# Nanobody mutants against a DUF1318 protein

The target is a DUF1318 domain-containing protein from Sphingomonadales.

Target sequence: MIRFIKKSCFQSLSRTAFALGLTLATAAGAQGGDDILQSGLANGVIGEKIDGYMGFAKSPSSSIKASVDALNIKRRAAYTAEAAKRGVTVEEWAVAVGCKTLASRVQDGQFYALADGKWQKKSGPIALPSTCG

Starting nanobody, numbered sequentially along the chain: EVQLVESGGGLVQPGGSLRLSCAASGFTSGTIGMGWFRQAPGQEREFVAWILFILNKTYYSDSAKGRFTISRDNAKNTVYLQMNSLKPEDTGVYFCAKSGPNLNRLEISFSWGQGTQVTVSS

Co-folded model of the target and the binder:
């Protein structure tokens, strides 16, 4: 509700919105849990979803589950802050991040899921839905 | 550039119904969501309804909930706003809006239609 009424102004923000990069938890900030996350990615247990969150392609160990849950909590907090700045819903911003993640950060051999929830293994560029551009 | 073309506005009596349409024409690089905003004379533009395409999730303002329904044509970038039980307070210019991603940088861009007038009066 409130997400759209803050300014009621949906403007084209063509300037560089360097997301706070809480998804940089990807780069360094979650590196303690990053070994666990990287293992889960390499073994096909976890993967990126187009909705902007990490998901489980297979049943995870308790440590993998805990690390993914912590990552998603941090992601939701970051998405909430960015969505508020832009006057969009958290879900809309998360999808925008998900489109970018699937376009650029998922590596060959890792798993991902589109809106149908079907897990696929990346081999070459992901065929993104037209909504992603 | 994308153009959004609204239609279906008009004059209607209280308690009546109208169906607004918004079609995206021209080039489009992607559509995350589409929806409706309205502006009454002397008021700020306010949110009415939104549909997030990928997740097929809908959102409504408190004033629209229960009376208005947003839907889309799955085959095209077209959305509809079915407005029932219209009240004089619903009078205003209804603007269609669309959001799209920028995959080169993490950003959302918005496009706006020119608006269609809805007048609810006896």
């Amino acid at each position: 509700m409130i997400r759209f009424i803050k300014k009621s102004c949906f403007q084209s923000l063509s300037r560089t919105a360097f997301a706070l990069g809480l998804t940089l938890a990807t780069a360094a900030g979650a590196q303690g849990g990053d070994d666990i996350l990287q293992s889960g990615l390499a073994n096909g247990v976890i993967g990126e979803k187009i909705d902007g969150y990490m998901g489980f392609a297979k049943s995870p160990s308790s440590s993998i589950k805990a690390s993914v849950d912590a990552l998603n909590i941090k992601r939701r907090a970051a998405y909430t802050a960015e969505a508020a700045k832009r006057g969009v819903t958290v879900e809309e911003w998360a999808v925008a991040v998900g489109c970018k993640t699937l376009a650029s950060r998922v590596q060959d051999g890792q798993f991902y899921a589109l809106a149908d929830g079907k897990w696929q293994k990346k081999s070459g560029p992901i065929a993104l839905p037209s909504t992603c551009g | 550039e994308v153009q959004l073309v609204e239609s279906g506005g008009g004059l209607v009596q209280p308690g009546g119904s109208l169906r607004l349409s918004c079609a995206a024409s021209g080039f489009t690089s992607g559509t995350i969501g589409m929806g409706w905003f309205r502006q009454a004379p002397g008021q700020e533009r306010e949110f009415v309804a939104w549909i997030l395409f990928i997740l097929n999730k809908t959102y409504y303002s408190d004033s629209a909930k229960g009376r208005f329904t947003i839907s889309r044509d799955n085959a095209k970038n077209t959305v509809y706003l079915q407005m029932n039980s219209l009240k004089p307070e619903d009078t205003g210019v209804y603007f269609c809006a669309k959001s799209g991603p920028n995959l080169n940088r993490l950003e959302i861009s918005f496009s706006w239609g020119q608006g269609t007038q809805v007048t609810v009066s006896s």

All structures and effects on binding described here are computed predictions, not measurements.

## 1. G30N+P101I

What happens when the starting binder takes G30N in CDR1 and P101I in CDR3?

The pair is expected to help, and this mutant becomes the running best. Isoleucine keeps proline's contact with target C132 and also reaches A96, plausibly covering more nonpolar surface. Asparagine, like the glycine before it, only grazes target S130, T131 and G133. Elsewhere, binder L106 gains contact with target A96, while binder E107 loses its salt bridge to target R86.

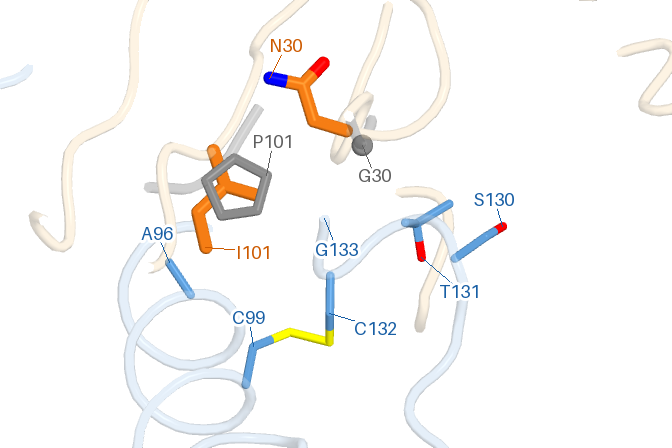
P101I and G30N, with old side chains in gray, new ones in orange, and target residues including A96, S130 and C132 in blue. The close-ups each come from a single predicted structure, whose polar contacts are dashed; the description keeps to bonds found in a majority of the models.

## 2. I101W

How does the binder fare with tryptophan at the same CDR3 position?

I101W is expected to hurt badly, so isoleucine stays. I101 rests against target A96 and C132, whereas the mutant cannot be placed on the target with confidence. The large indole ring may not fit the space that isoleucine occupies.

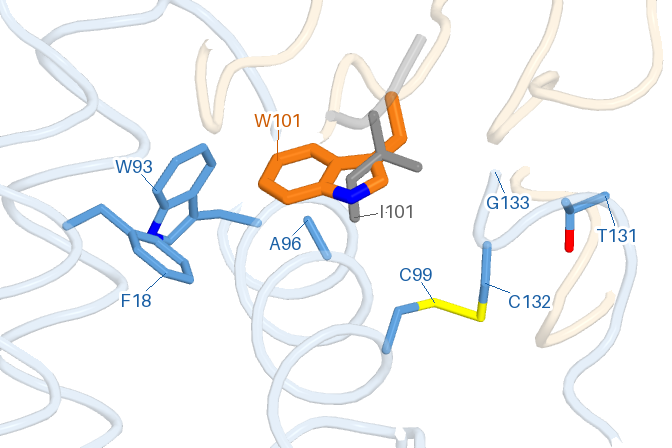
I101W, shown with target W93, A96, C99 and C132.

## 3. F110K

What follows from replacing an aromatic CDR3 residue with a charged one, F110K?

Little change is expected, and the running best keeps F110. Phenylalanine's packing against target V88 gives way to a hydrogen bond from lysine to the backbone of target G87. Binder I108 gains contact with target E92, while binder F53 and Y59 lose contacts with target T131, T89 and E91. The gains and losses may roughly cancel.

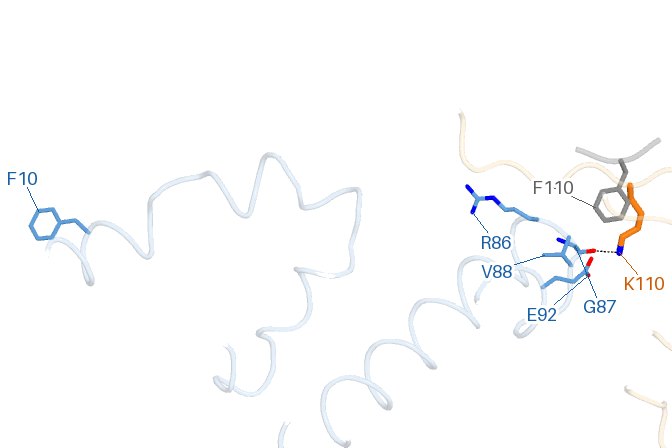
F110K, shown with target R86, G87, V88 and E92.

## 4. N30G

Does it matter if N30G returns this CDR1 position to glycine?

The mutation is expected to help and is carried forward. Where asparagine only brushes the target, glycine now forms a backbone-to-backbone hydrogen bond with target S130, and binder S29 also bonds to that backbone. Glycine's small size and flexibility probably let the loop settle closer. The running best now differs from the start only by P101I, which shows that isoleucine is favored in its own right.

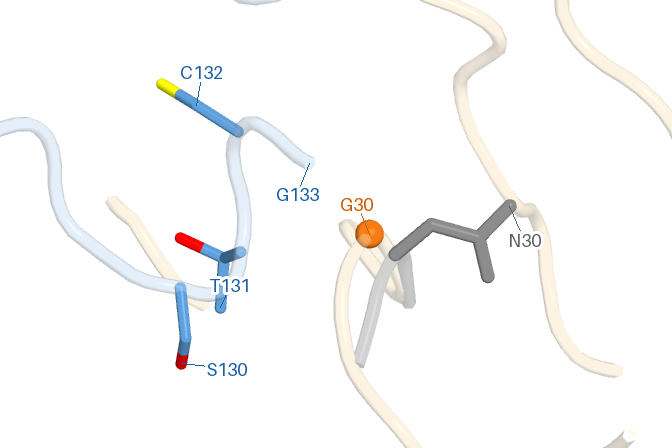
N30G, shown with target S130, T131, C132 and G133.

## 5. S29Y+I54L

What is the effect of S29Y in CDR1 together with I54L in CDR2?

This mutant is expected to bind about as well as the running best, and neither mutation is kept. Tyrosine trades serine's hydrogen bond to target S130 for packing against the same residue. Leucine retains isoleucine's contacts with target I50, V95 and T131 and adds P129, suggesting that this largely nonpolar patch accepts either isomer.

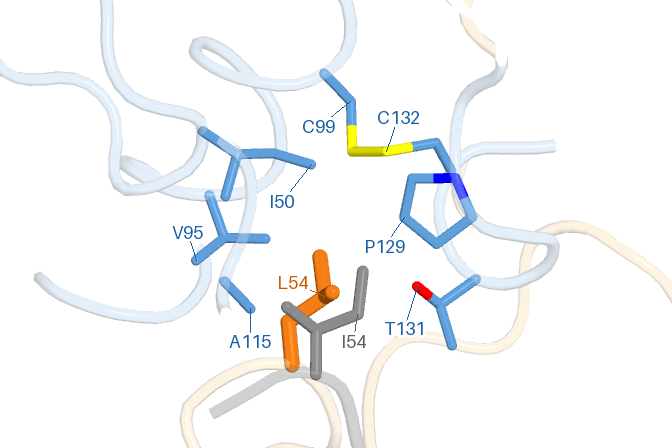
I54L, shown with target I50, V95, P129 and T131.

## 6. L106V+I108P

How does CDR3 respond to L106V and I108P together?

They are expected to hurt severely, and both are dropped. In the running best, L106 lies against target W93, A96 and V97, and I108 against target V88, W93 and A96. The mutant has no reliable modelled position. Valine's shorter reach and proline's backbone constraint could each spoil this hydrophobic fit, but their effects cannot be separated here.

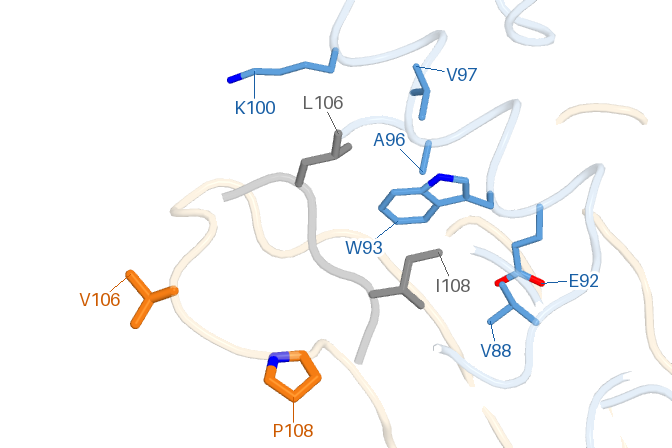
L106V and I108P, with the mutant laid onto the earlier design's pose beside target V88, W93, A96 and V97.

## 7. I101W+L106K

What if I101W is combined with another CDR3 mutation, L106K?

The combination is expected to hurt greatly, leaving the running best unchanged. No convincing complex replaces the one in which binder I101 touches target A96 and C132, and binder L106 touches target W93, A96 and V97. Lysine would bring a charge to a nonpolar patch, but I101W alone is very damaging in mutant 2, so the cost of L106K is unknown.

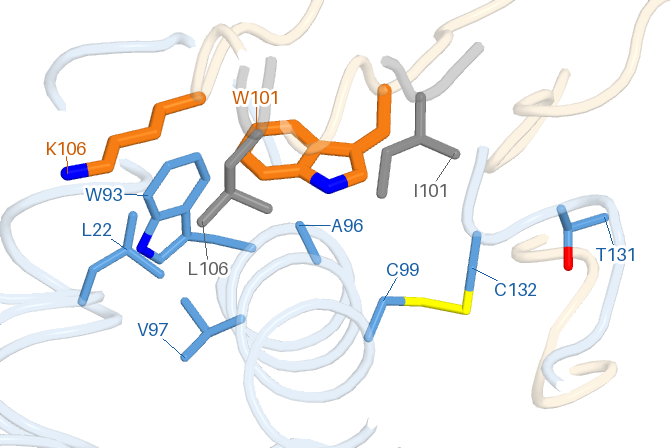
I101W and L106K, shown with target W93, A96, V97 and C132.

## 8. S29G+I32L

Where do two CDR1 mutations, S29G and I32L, leave the binder?

Together they are expected to help, giving a new running best. Glycine gives up serine's hydrogen bond and scarcely meets target S130, while leucine sits against target E92 as isoleucine does. In CDR3, binder N104 gains a backbone hydrogen bond to target K100, and framework F47 loses contact with target M1. A more flexible CDR1 might seat the loops better, but the contacts do not clearly explain the gain, and neither mutation can take the credit alone.

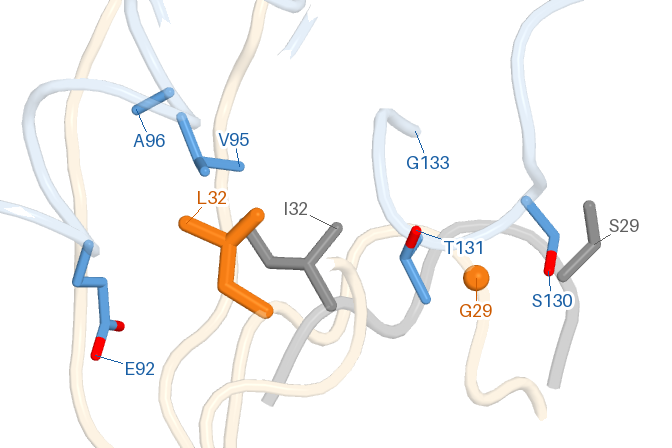
I32L and S29G, shown with target E92, V95, A96 and S130.

## 9. N104R

What does a positive charge from N104R do in CDR3?

It is expected to make no real difference, so N104 remains. Both residues make the same backbone hydrogen bond to target K100. That bond needs no particular side chain, which probably explains the tolerance.

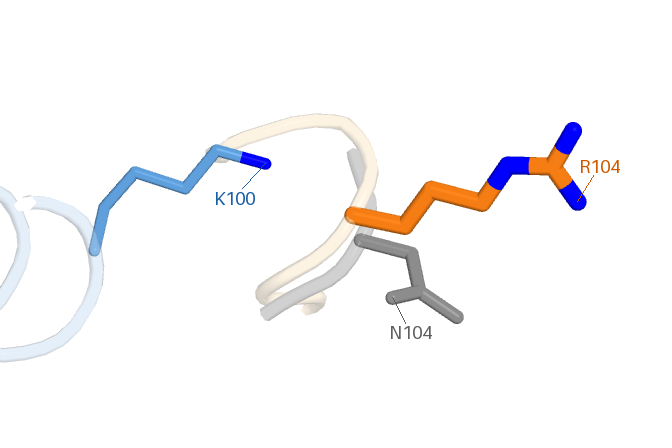
N104R, shown with target K100.

## 10. L55M+Y59L

How do L55M and Y59L, both in CDR2, compare with the running best?

This pair is expected to hurt a great deal and is set aside. Methionine preserves leucine's contacts with target D51 and V95 and adds A115. Leucine at binder position 59 still touches target T89 but cannot make tyrosine's hydrogen bonds to T89 and E91. Losing those bonds is a plausible cause, though methionine may contribute too.

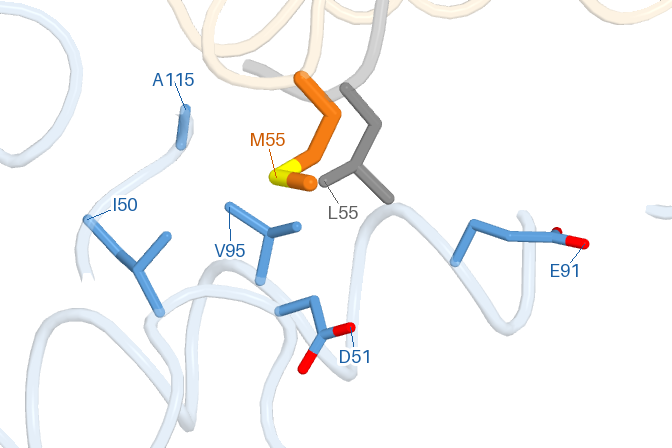
L55M, shown with target D51, V95 and A115.

## 11. G30L+S109Y

What comes of enlarging two residues, with G30L in CDR1 and S109Y in CDR3?

The mutations are expected to hurt sharply, and neither is retained. Leucine leans on target G133, and glycine's backbone bond to target S130 is gone. The binder shifts, losing the bond from its N104 to target K100 and gaining a salt bridge from its E44 to target K6. Position 109 has no lasting target contact before or after, which points toward G30L without proving it responsible.

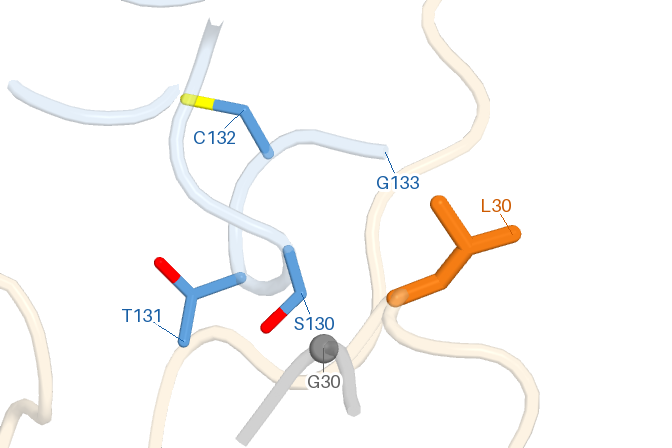
G30L, shown with target S130, T131, C132 and G133.

## 12. I54T+S99E

What is the result of I54T in CDR2 with S99E in CDR3?

These are expected to hurt heavily, so the running best stands. Threonine leaves isoleucine's patch of target I50, V95 and T131 for A96. Glutamate replaces serine's hydrogen bond to target E92 with a salt bridge to target R86. The binder moves, and its G30 and Y59 lose their bonds to target S130 and T89. Reduced hydrophobic packing, repulsion from target E92, or both could account for the result.

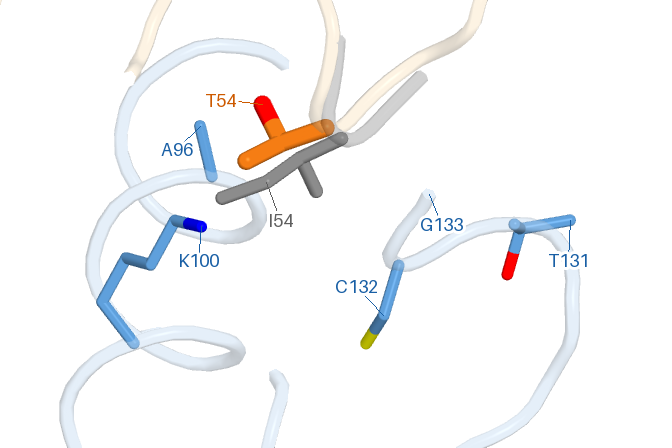
I54T, with the old binder laid onto the new pose beside target A96, K100 and T131.

## 13. G30M+L52R

How does the binder take G30M in CDR1 alongside L52R in CDR2?

The changes are expected to hurt badly and are not carried forward. Methionine exchanges glycine's bond to target S130 for packing against V95, A96, C99, T131 and C132. Arginine forms a salt bridge with target E92, where leucine lies against E91 and E92. These contacts look attractive, but they belong to a different binding arrangement, so they cannot be counted as additions to the existing interface.

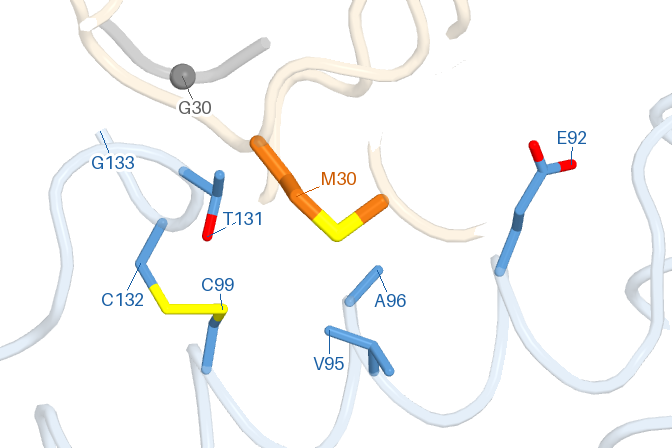
G30M, shown with target V95, A96, C99, T131 and C132.

## 14. G30Q+F110V

What about G30Q in CDR1 paired with F110V in CDR3?

This pairing is expected to hurt severely, and the running best keeps G30 and F110. Glutamine lacks glycine's backbone bond to target S130, and valine only skims target V88, which phenylalanine packs against. As the binder shifts, its K57 loses the salt bridge to target E91. The tolerance for F110K in mutant 3 makes G30Q the likelier cause, although valine need not behave like lysine.

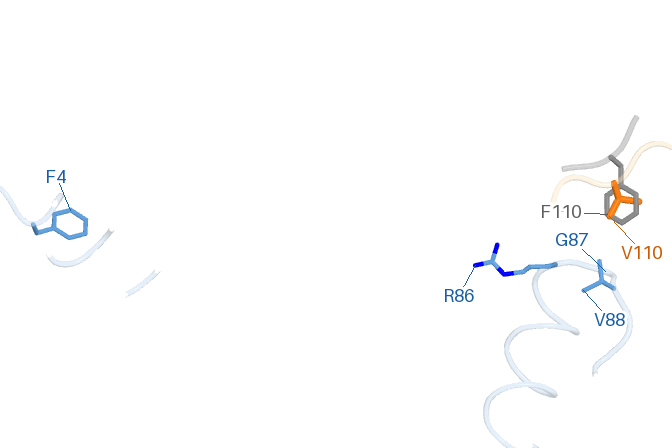
F110V, shown with target R86, G87 and V88.

## 15. Y59S

What happens in CDR2 when Y59S keeps a hydroxyl but removes the ring?

The mutation is expected to hurt, so tyrosine stays. Y59 packs against target T89 and hydrogen bonds to T89 and E91, whereas serine hardly reaches T89. The salt bridge from binder K57 to target E91 also disappears. The ring seems to supply both packing and the reach that the hydroxyl needs.

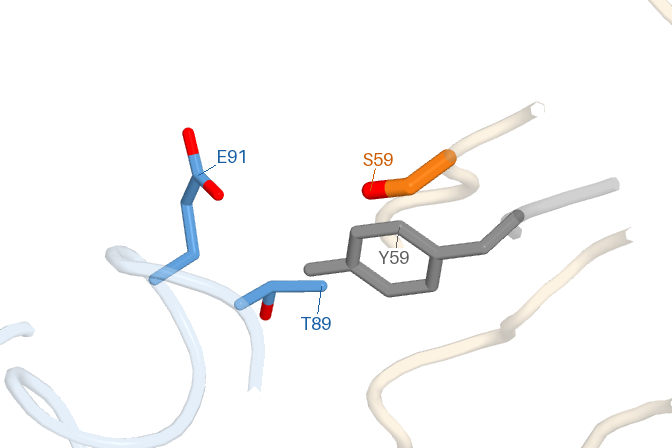
Y59S, shown with target T89 and E91.

## 16. I54P

How does I54P alone affect CDR2?

Proline is expected to hurt greatly and is not adopted. The binder docks differently, with residue 54 leaving target I50, V95 and T131 to touch A96 and K100 and form a backbone bond with G133. Proline's ring may both distort the loop and fail to cover the patch that isoleucine or leucine reaches.

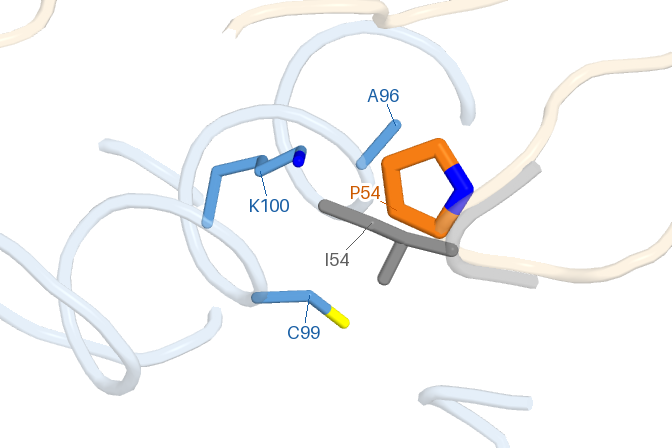
I54P, with the old binder laid onto the new pose beside target A96, C99 and K100.

## The overall best and what the target favors

The overall best is mutant 8, which is S29G+I32L+P101I relative to the start. It is predicted to bind far better than the starting nanobody, and its interface is modelled with confidence.

Final sequence: EVQLVESGGGLVQPGGSLRLSCAASGFTGGTLGMGWFRQAPGQEREFVAWILFILNKTYYSDSAKGRFTISRDNAKNTVYLQMNSLKPEDTGVYFCAKSGINLNRLEISFSWGQGTQVTVSS

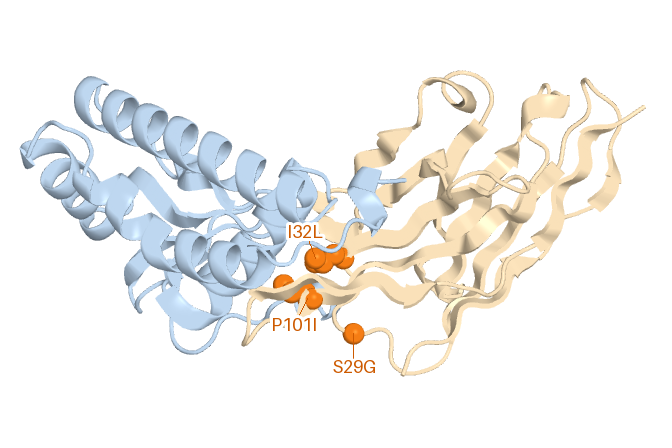
The whole final complex, with the target in pale blue, the binder in pale orange and side chains that differ from the start as orange spheres.

The predictions favor medium-sized aliphatic side chains over the target's nonpolar surface. In CDR3, I101 covers target A96 and C132, while L106 and I108 cover target V88, W93, A96 and V97. In CDR2, isoleucine or leucine at 54 meets target I50 and V95, with L55 alongside.

Around the target's acidic E91 and E92, the favored design supplies polar partners: binder Y59 and K57 for E91, and binder W50 and S99 for E92. In CDR1, the predictions prefer glycine at 30, whose backbone pairs with target S130, and they favor G29 and L32 as a pair. Binder positions 104 and 110 tolerate arginine and lysine respectively, without gain.

The predictions argue against tryptophan at binder position 101, proline at 54, serine at 59 and asparagine at 30. Larger residues at 30, threonine at 54, glutamate at 99 and the replacements tried at 52, 106 and 108 also call for caution, though that evidence comes only from paired mutations. New contacts that come with a displaced binder consistently fare worse than preserving the fit of all three loops.